# Antibody Fv substitutions at the surface of a YgiT-type zinc finger protein

A leucine set between a cysteine and a pair of glycines marked one loop of the target, a YgiT-type zinc finger protein. This loop, a nearby strand and an acidic helix formed much of the site facing an antibody Fv. All structures and binding outcomes described here were computational predictions, not experimental measurements.

Target sequence: MKIEIEWLHDSYDNCETCGTSYAEGARVYVDGALAVDMSPVAHCLGGAHYSDSDVYSAILKHLGHEVLIRPEPASTQS

Starting Fv: VH: EVKLEESGGGLVQPGGSMKLSCAASGFNISPEKIDWVRQSPEKGLEWVAEIKNKVLEFATNYAESVKGRFTISRDDSRSVVYLQMNNLKPEDTGIYYCTGNNIRYWGQGTTLTVSS VL: DIVLTQSPASLAVSLGQRATISCRASESLKDSRGPRLNWFQQKAGQPPKFLIYAATNLHSGVPARFSGSGSGTDFSLIIHPVEEDDTAVYFCQQHRNLPYTFGGGTKLEIK

The two are predicted to dock like this:
Amino acid sequence: MKIEIEWLHDSYDNCETCGTSYAEGARVYVDGALAVDMSPVAHCLGGAHYSDSDVYSAILKHLGHEVLIRPEPASTQS
Amino acid sequence: EVKLEESGGGLVQPGGSMKLSCAASGFNISPEKIDWVRQSPEKGLEWVAEIKNKVLEFATNYAESVKGRFTISRDDSRSVVYLQMNNLKPEDTGIYYCTGNNIRYWGQGTTLTVSS
Amino acid sequence: DIVLTQSPASLAVSLGQRATISCRASESLKDSRGPRLNWFQQKAGQPPKFLIYAATNLHSGVPARFSGSGSGTDFSLIIHPVEEDDTAVYFCQQHRNLPYTFGGGTKLEIK
């Protein structure tokens, strides 16, 4: 099994209120076939943004896994 | 002009409940991930909760200090995000900001005071 | 949790001079697309205003006298030359891992 992540970026420079905005995302291919489409869309607000963890979680779910975050003991103090 | 506007803050007793609203205007909220961030003199800026878009199945995450007590939800047809806050504690006191564009755009905030 | 430690807590700088604000992360903020660190400015009675993304990139409309630098754990916000309008509290913020966290803030005053 070959997993390929195409990291993507989009920008939008017509926002008079907030200037240029940007968005990040990815496309993921499994054995050459598109498996995850988290293509970013940049706007002032109303864009679509995807973190690295969003992308990795989606890959695992595509492969049939359930992704859960186990509760942790007491939080760290600074 | 695009805008996020919080409402619903006020004074509430410990143990009480409050529901905040974040209304979006001038844009389609559907693709956005919305985060609530709060600010208090004692704890500074504190991320509270996020709700993701439909592509991410509206998944939610919460700060540990509010997990089980707060619920973030959204109504994309009305362009509104909600924060239902139950079993409120004095430590929840602060200014609550609705944020978009991955915490880069902030509304003006609404003040919650939890006091006897 | 990723802890962001800002220093100094407060800073007084003469008009026209350089202000340097430090943010240190308890672990690397770098991912496949760069450092996941933002800087914000907050003036009294206002929400935070976005200044810098990915540690070094100025948000549109931010004056060129603001700049950011940093490696995976050590970051700086630099204001040169400092102007009266720069009186504010400055925050770093990481979005590398949940929970997203903020630095404790640095208050800048013009003396």

Residues were numbered sequentially along each chain, not by an antibody convention. Initially, the heavy chain covered target L45, G46 and Y50, while light-chain CDR-L1 met target W7, E24 and D52. Each design was built on, and compared with, the best so far, termed the incumbent.

## 1. Heavy-chain Y105L

Heavy-chain Y105L ranked lower than the starting Fv, which remained the incumbent. The CDR-H3 tyrosine had rested against target L45. No reliable pose emerged with leucine in its place, so the new contacts could not be read. A broad ring may cover target L45 better than a branched side chain does.

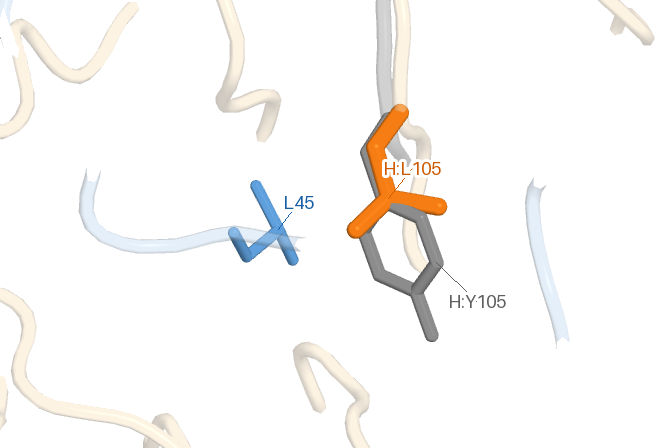
Heavy-chain Y105L beside target L45, with the old side chain in gray, the new one in orange and the target in blue. In every panel, a dashed line is a polar contact in that particular model; the discussion ignores those that don't recur across predictions.

## 2. Heavy-chain E32D and light-chain H59V

Heavy-chain E32D with light-chain H59V scored level with the incumbent and was not retained. In CDR-H1, the glutamate had hydrogen-bonded to the backbone of target G46 and G47. Aspartate kept the G47 bond and added one to target H43. In CDR-L2, valine gave up the histidine's bond to the target C18 backbone and its contact with target T20. A gain and a loss may have cancelled.

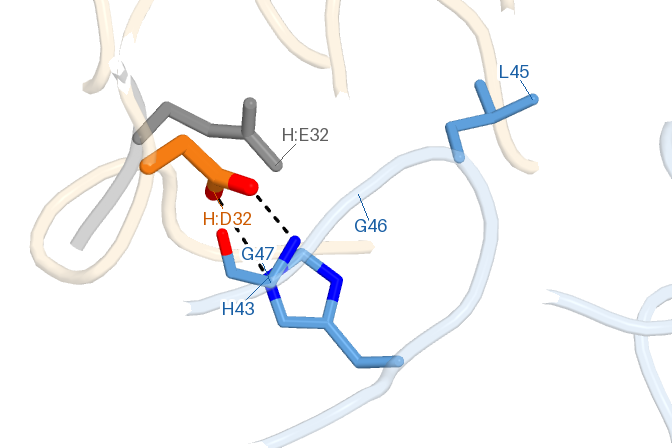
Heavy-chain E32D with target H43, L45, G46 and G47.

## 3. Heavy-chain E32D

On its own, heavy-chain E32D was expected to enhance affinity, and it became the incumbent. Aspartate again bonded to target H43 and the G47 backbone while lying against both glycines. Glycines leave the backbone accessible, and the shorter acid appeared well sized to span it and the histidine. The result also implied that light-chain H59V had offset this benefit in design 2.

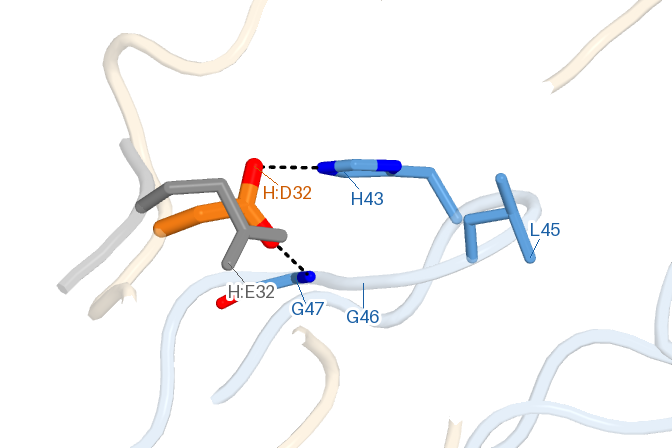
Heavy-chain E32D near target H43, L45, G46 and G47.

## 4. Heavy-chain D32F

Heavy-chain D32F scored below the incumbent and was discarded. Phenylalanine lay across target L45, G46 and G47 but could not reproduce the aspartate's hydrogen bonds to target H43 and G47. Heavy-chain F27 also lost contact with target H43. Nonpolar coverage seemed a poor exchange for polar bonds at this loop.

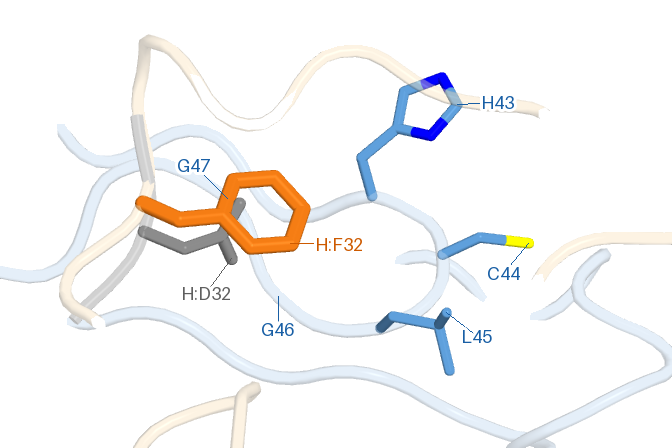
Heavy-chain D32F with target H43, C44, L45, G46 and G47.

## 5. Heavy-chain N28T/V55F and light-chain G34A

Heavy-chain N28T/V55F with light-chain G34A ranked higher, and all three substitutions were carried forward. In CDR-H2, the incumbent's valine had touched only target Y50, whereas phenylalanine also reached target M38. Heavy-chain position 28 grazed target H43 before and after, and light-chain position 34 stayed clear of the target. Fuller coverage of the methionine and tyrosine was a plausible explanation, although no substitution was tested separately.

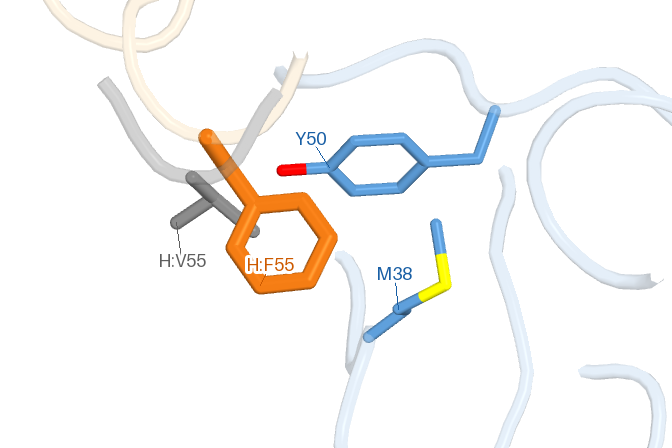
Heavy-chain V55F with target M38 and Y50.

## 6. Heavy-chain F55Q and light-chain K30R

Heavy-chain F55Q with light-chain K30R left predicted affinity essentially unchanged, and the incumbent stood. Glutamine lay against target M38 and Y50 as phenylalanine had. Neither lysine nor arginine at light-chain position 30 made a lasting contact. An aromatic ring therefore seemed dispensable at heavy-chain position 55.

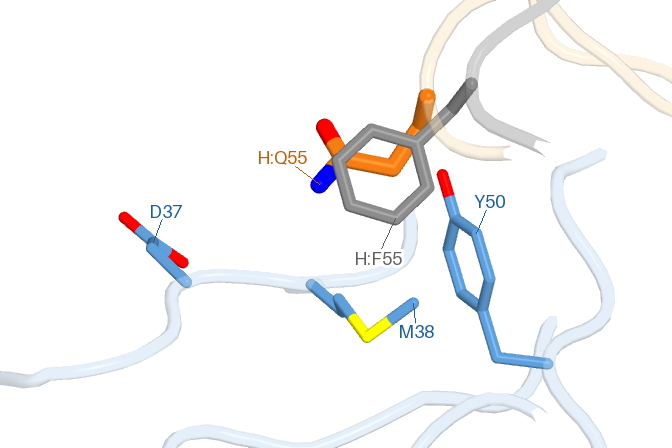
Heavy-chain F55Q with target D37, M38 and Y50.

## 7. Heavy-chain N101D/Y105R

Heavy-chain N101D/Y105R ranked far lower and was rejected. In CDR-H3, the asparagine had touched target S21 and G46 and bonded to the target Y22 backbone. Aspartate, which lacks the amide's hydrogen-bond donor, lost that bond and lay against target L45 and G46. Arginine at heavy-chain position 105 touched target C18 and L45, where tyrosine had covered T17 and L45. Placing charges beside the leucine was probably costly, but their effects could not be separated.

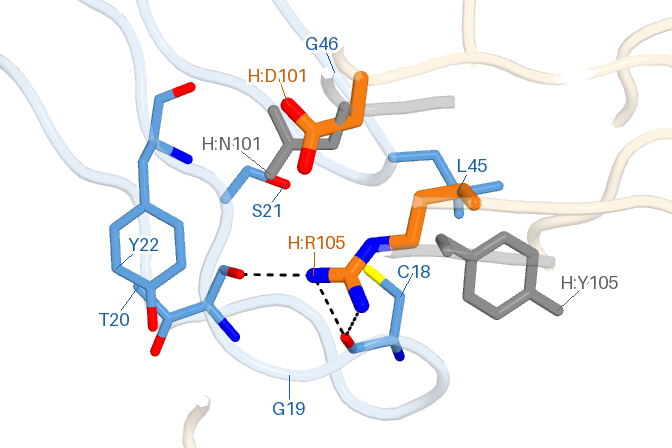
Heavy-chain N101D/Y105R with target C18, G19, T20, S21, Y22, L45 and G46.

## 8. Heavy-chain F55R and light-chain D31E/R33A

Heavy-chain F55R with light-chain D31E/R33A was expected to reduce affinity sharply, and none was kept. Light-chain R33 had formed salt bridges with target E24 and D52, rested on W7 and bonded to the Y50 backbone. Alanine did none of this. Light-chain E31 still held a negative charge near target D52, and heavy-chain R55 preserved contact with target M38 and Y50. Removing the arginine from between the target's acids was the likeliest cause, though it was not isolated.

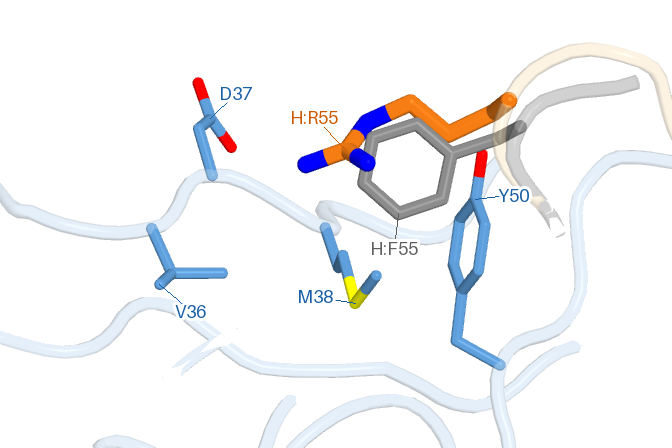
Heavy-chain F55R with target V36, D37, M38 and Y50.

## 9. Heavy-chain P31A

Heavy-chain P31A scored about the same as the incumbent and was not adopted. The CDR-H1 proline had only brushed target H43, G47 and A48, and alanine brushed the latter two. Such marginal contact was consistent with a position that contributed little.

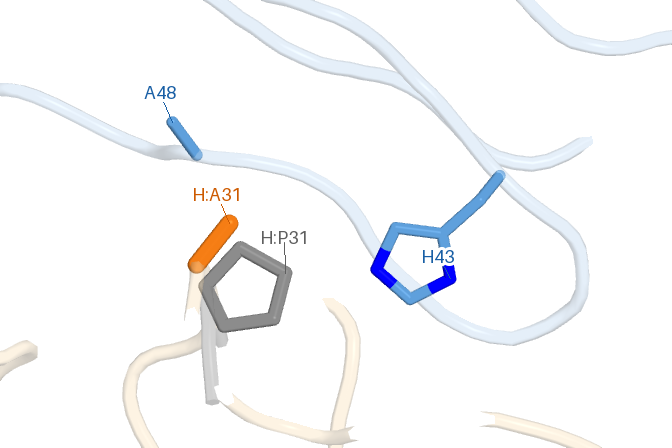
Heavy-chain P31A with target H43 and A48.

## 10. Heavy-chain R104Y and light-chain D31F

Heavy-chain R104Y with light-chain D31F scored far below the incumbent, which was retained. Tyrosine lay against target Y22, as the CDR-H3 arginine had. In CDR-L1, phenylalanine removed a like-charge pairing with target D52 and touched both D52 and Y56. These apparently benign contacts did not explain the large decline.

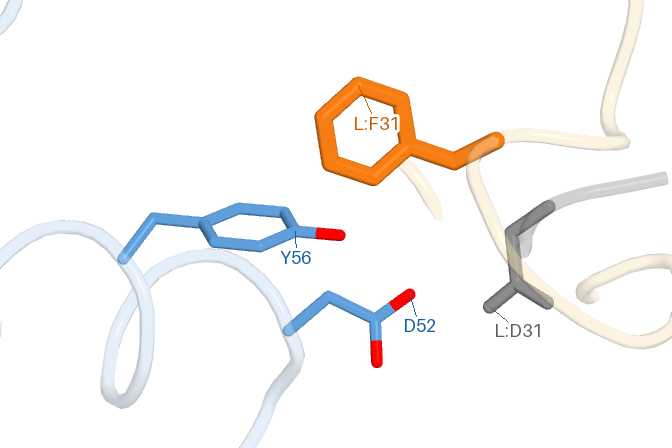
Light-chain D31F with target D52 and Y56.

## 11. Light-chain D31F/S32A

Light-chain D31F/S32A ranked lower and was set aside. Phenylalanine again reached target Y56. The serine had hydrogen-bonded to target D52 through both side chain and backbone, whereas alanine merely skimmed target Y56. Light-chain R33 also lost its bond to the target Y50 backbone. The lost bonds may have outweighed any relief of charge repulsion, but phenylalanine, shared with design 10, could itself have been unfavorable.

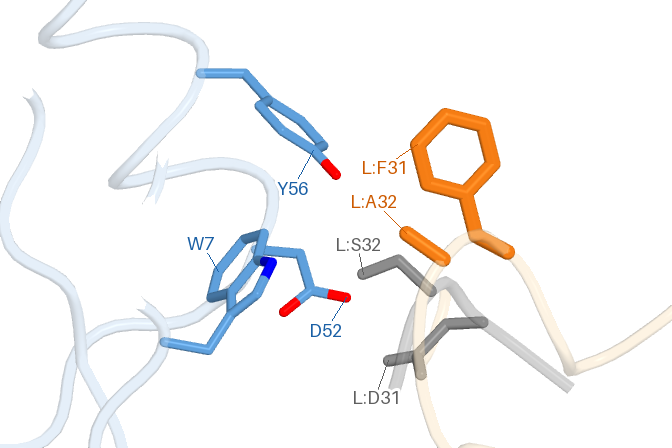
Light-chain D31F/S32A with target W7, D52 and Y56.

## 12. Light-chain H95D/L98T

Light-chain H95D/L98T scored above the incumbent and replaced it. Both positions lay in CDR-L3, at the margin of the interface. Histidine and aspartate alike made only glancing contact with target H49, and neither leucine nor threonine engaged the target consistently. The contacts did not account for the gain, and neither substitution could be credited alone.

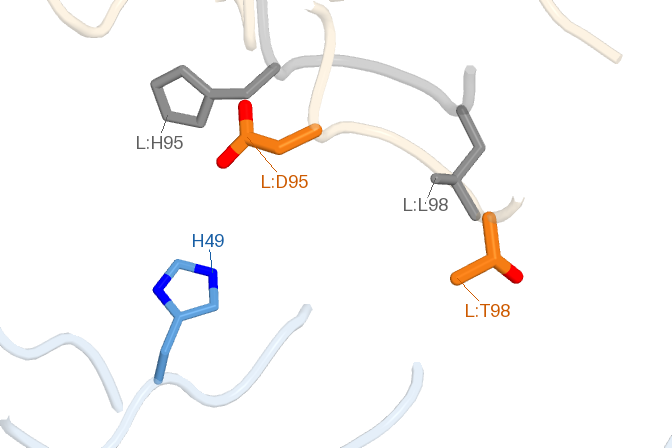
Light-chain H95D/L98T with target H49.

## 13. Heavy-chain D32Q/R104Q

Heavy-chain D32Q/R104Q was expected to reduce affinity substantially and was dropped. Heavy-chain Q32 still lay against the target glycines but exchanged the bonds to target H43 and G47 for one to the L45 backbone. Heavy-chain Q104 stayed on target Y22 and bonded to its backbone. The decline fitted a preference for the short acid at position 32, although losing the arginine's charge near an acidic target may also have mattered.

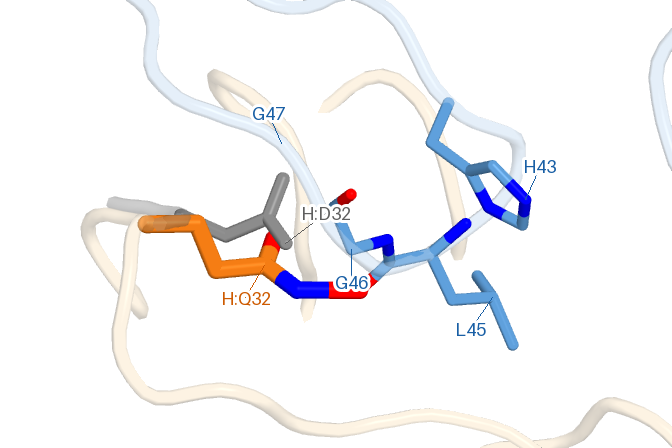
Heavy-chain D32Q with target H43, L45, G46 and G47.

## 14. Heavy-chain N53R/N102Q

With heavy-chain N53R/N102Q, the ranking barely moved, and the incumbent stayed. In CDR-H2, arginine reproduced the asparagine's hydrogen bond and packing with target Y50. In CDR-H3, glutamine remained against target H49 but no longer bonded to it. Both positions appeared to tolerate a longer polar side chain, unless opposing effects had cancelled.

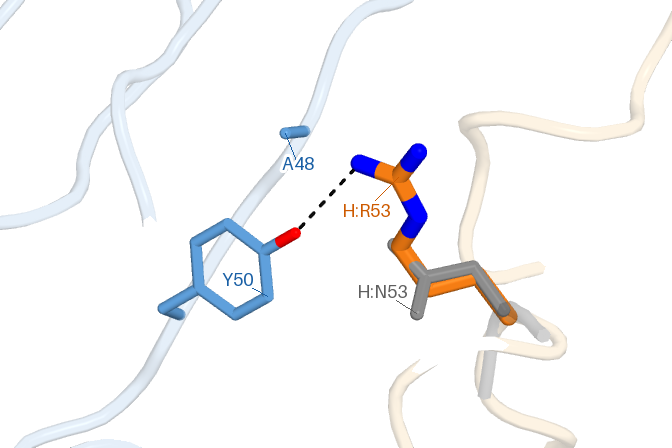
Heavy-chain N53R with target A48 and Y50.

## 15. Heavy-chain N101R/R104I

Heavy-chain N101R/R104I ranked far below the incumbent and was not kept. Heavy-chain R101 retained a bond to the target Y22 backbone but left S21 and G46 to lie against Y22 itself. Isoleucine at heavy-chain position 104 lost the former arginine's contact with that ring. Heavy-chain N53 and N102 also lost their packing with target Y50 and H49, respectively. Relocating the arginine within CDR-H3 seemed to disturb the surrounding fit, though either substitution could have been responsible.

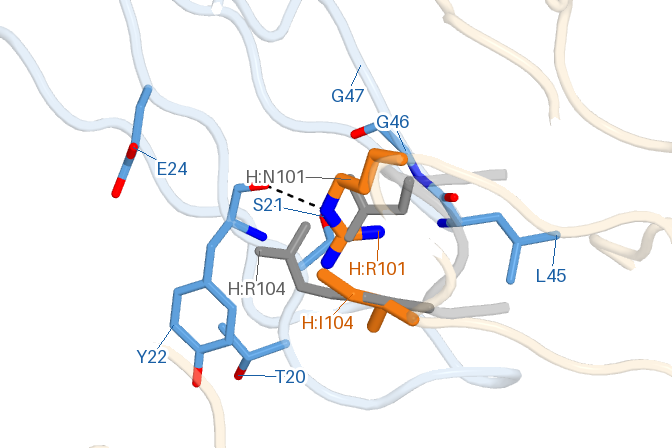
Heavy-chain N101R/R104I with target T20, S21, Y22, E24, L45, G46 and G47.

## Final design and preferences of the target

Design 12 was the best overall, carrying heavy-chain N28T/E32D/V55F and light-chain G34A/H95D/L98T. It ranked far higher than the starting Fv, and its interface was predicted with confidence.

Final Fv: VH: EVKLEESGGGLVQPGGSMKLSCAASGFTISPDKIDWVRQSPEKGLEWVAEIKNKFLEFATNYAESVKGRFTISRDDSRSVVYLQMNNLKPEDTGIYYCTGNNIRYWGQGTTLTVSS VL: DIVLTQSPASLAVSLGQRATISCRASESLKDSRAPRLNWFQQKAGQPPKFLIYAATNLHSGVPARFSGSGSGTDFSLIIHPVEEDDTAVYFCQQDRNTPYTFGGGTKLEIK

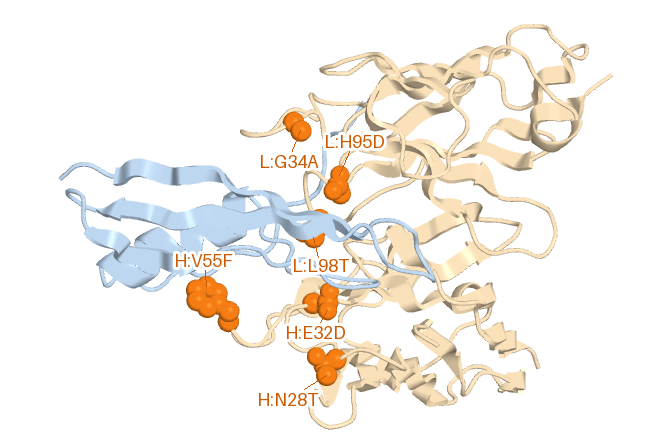
The final complex, with the target in pale blue, the Fv in pale orange and side chains differing from the start as orange spheres.

The predictions favored a short acid at heavy-chain position 32, bonding to target H43 and the G47 backbone, and tyrosine over leucine at heavy-chain position 105, against target L45. These were the clearest preferences because single substitutions supported them.

Combined substitutions suggested keeping the neutral amide of heavy-chain N101 near target S21 and Y22, and the arginine of heavy-chain R104 on Y22. They also favored light-chain R33 between target E24 and D52, a small hydrogen-bond donor such as light-chain S32 at D52, and light-chain H59 beside target C18 and T20. Heavy-chain position 55 accommodated phenylalanine or glutamine near target M38, while heavy-chain positions 31, 53 and 102 appeared tolerant of the changes tried.

The predictions disfavored trading polar bonds for nonpolar contact at the glycine loop or target D52, introducing charges beside target L45, and removing the arginines that faced target Y22, E24 and D52.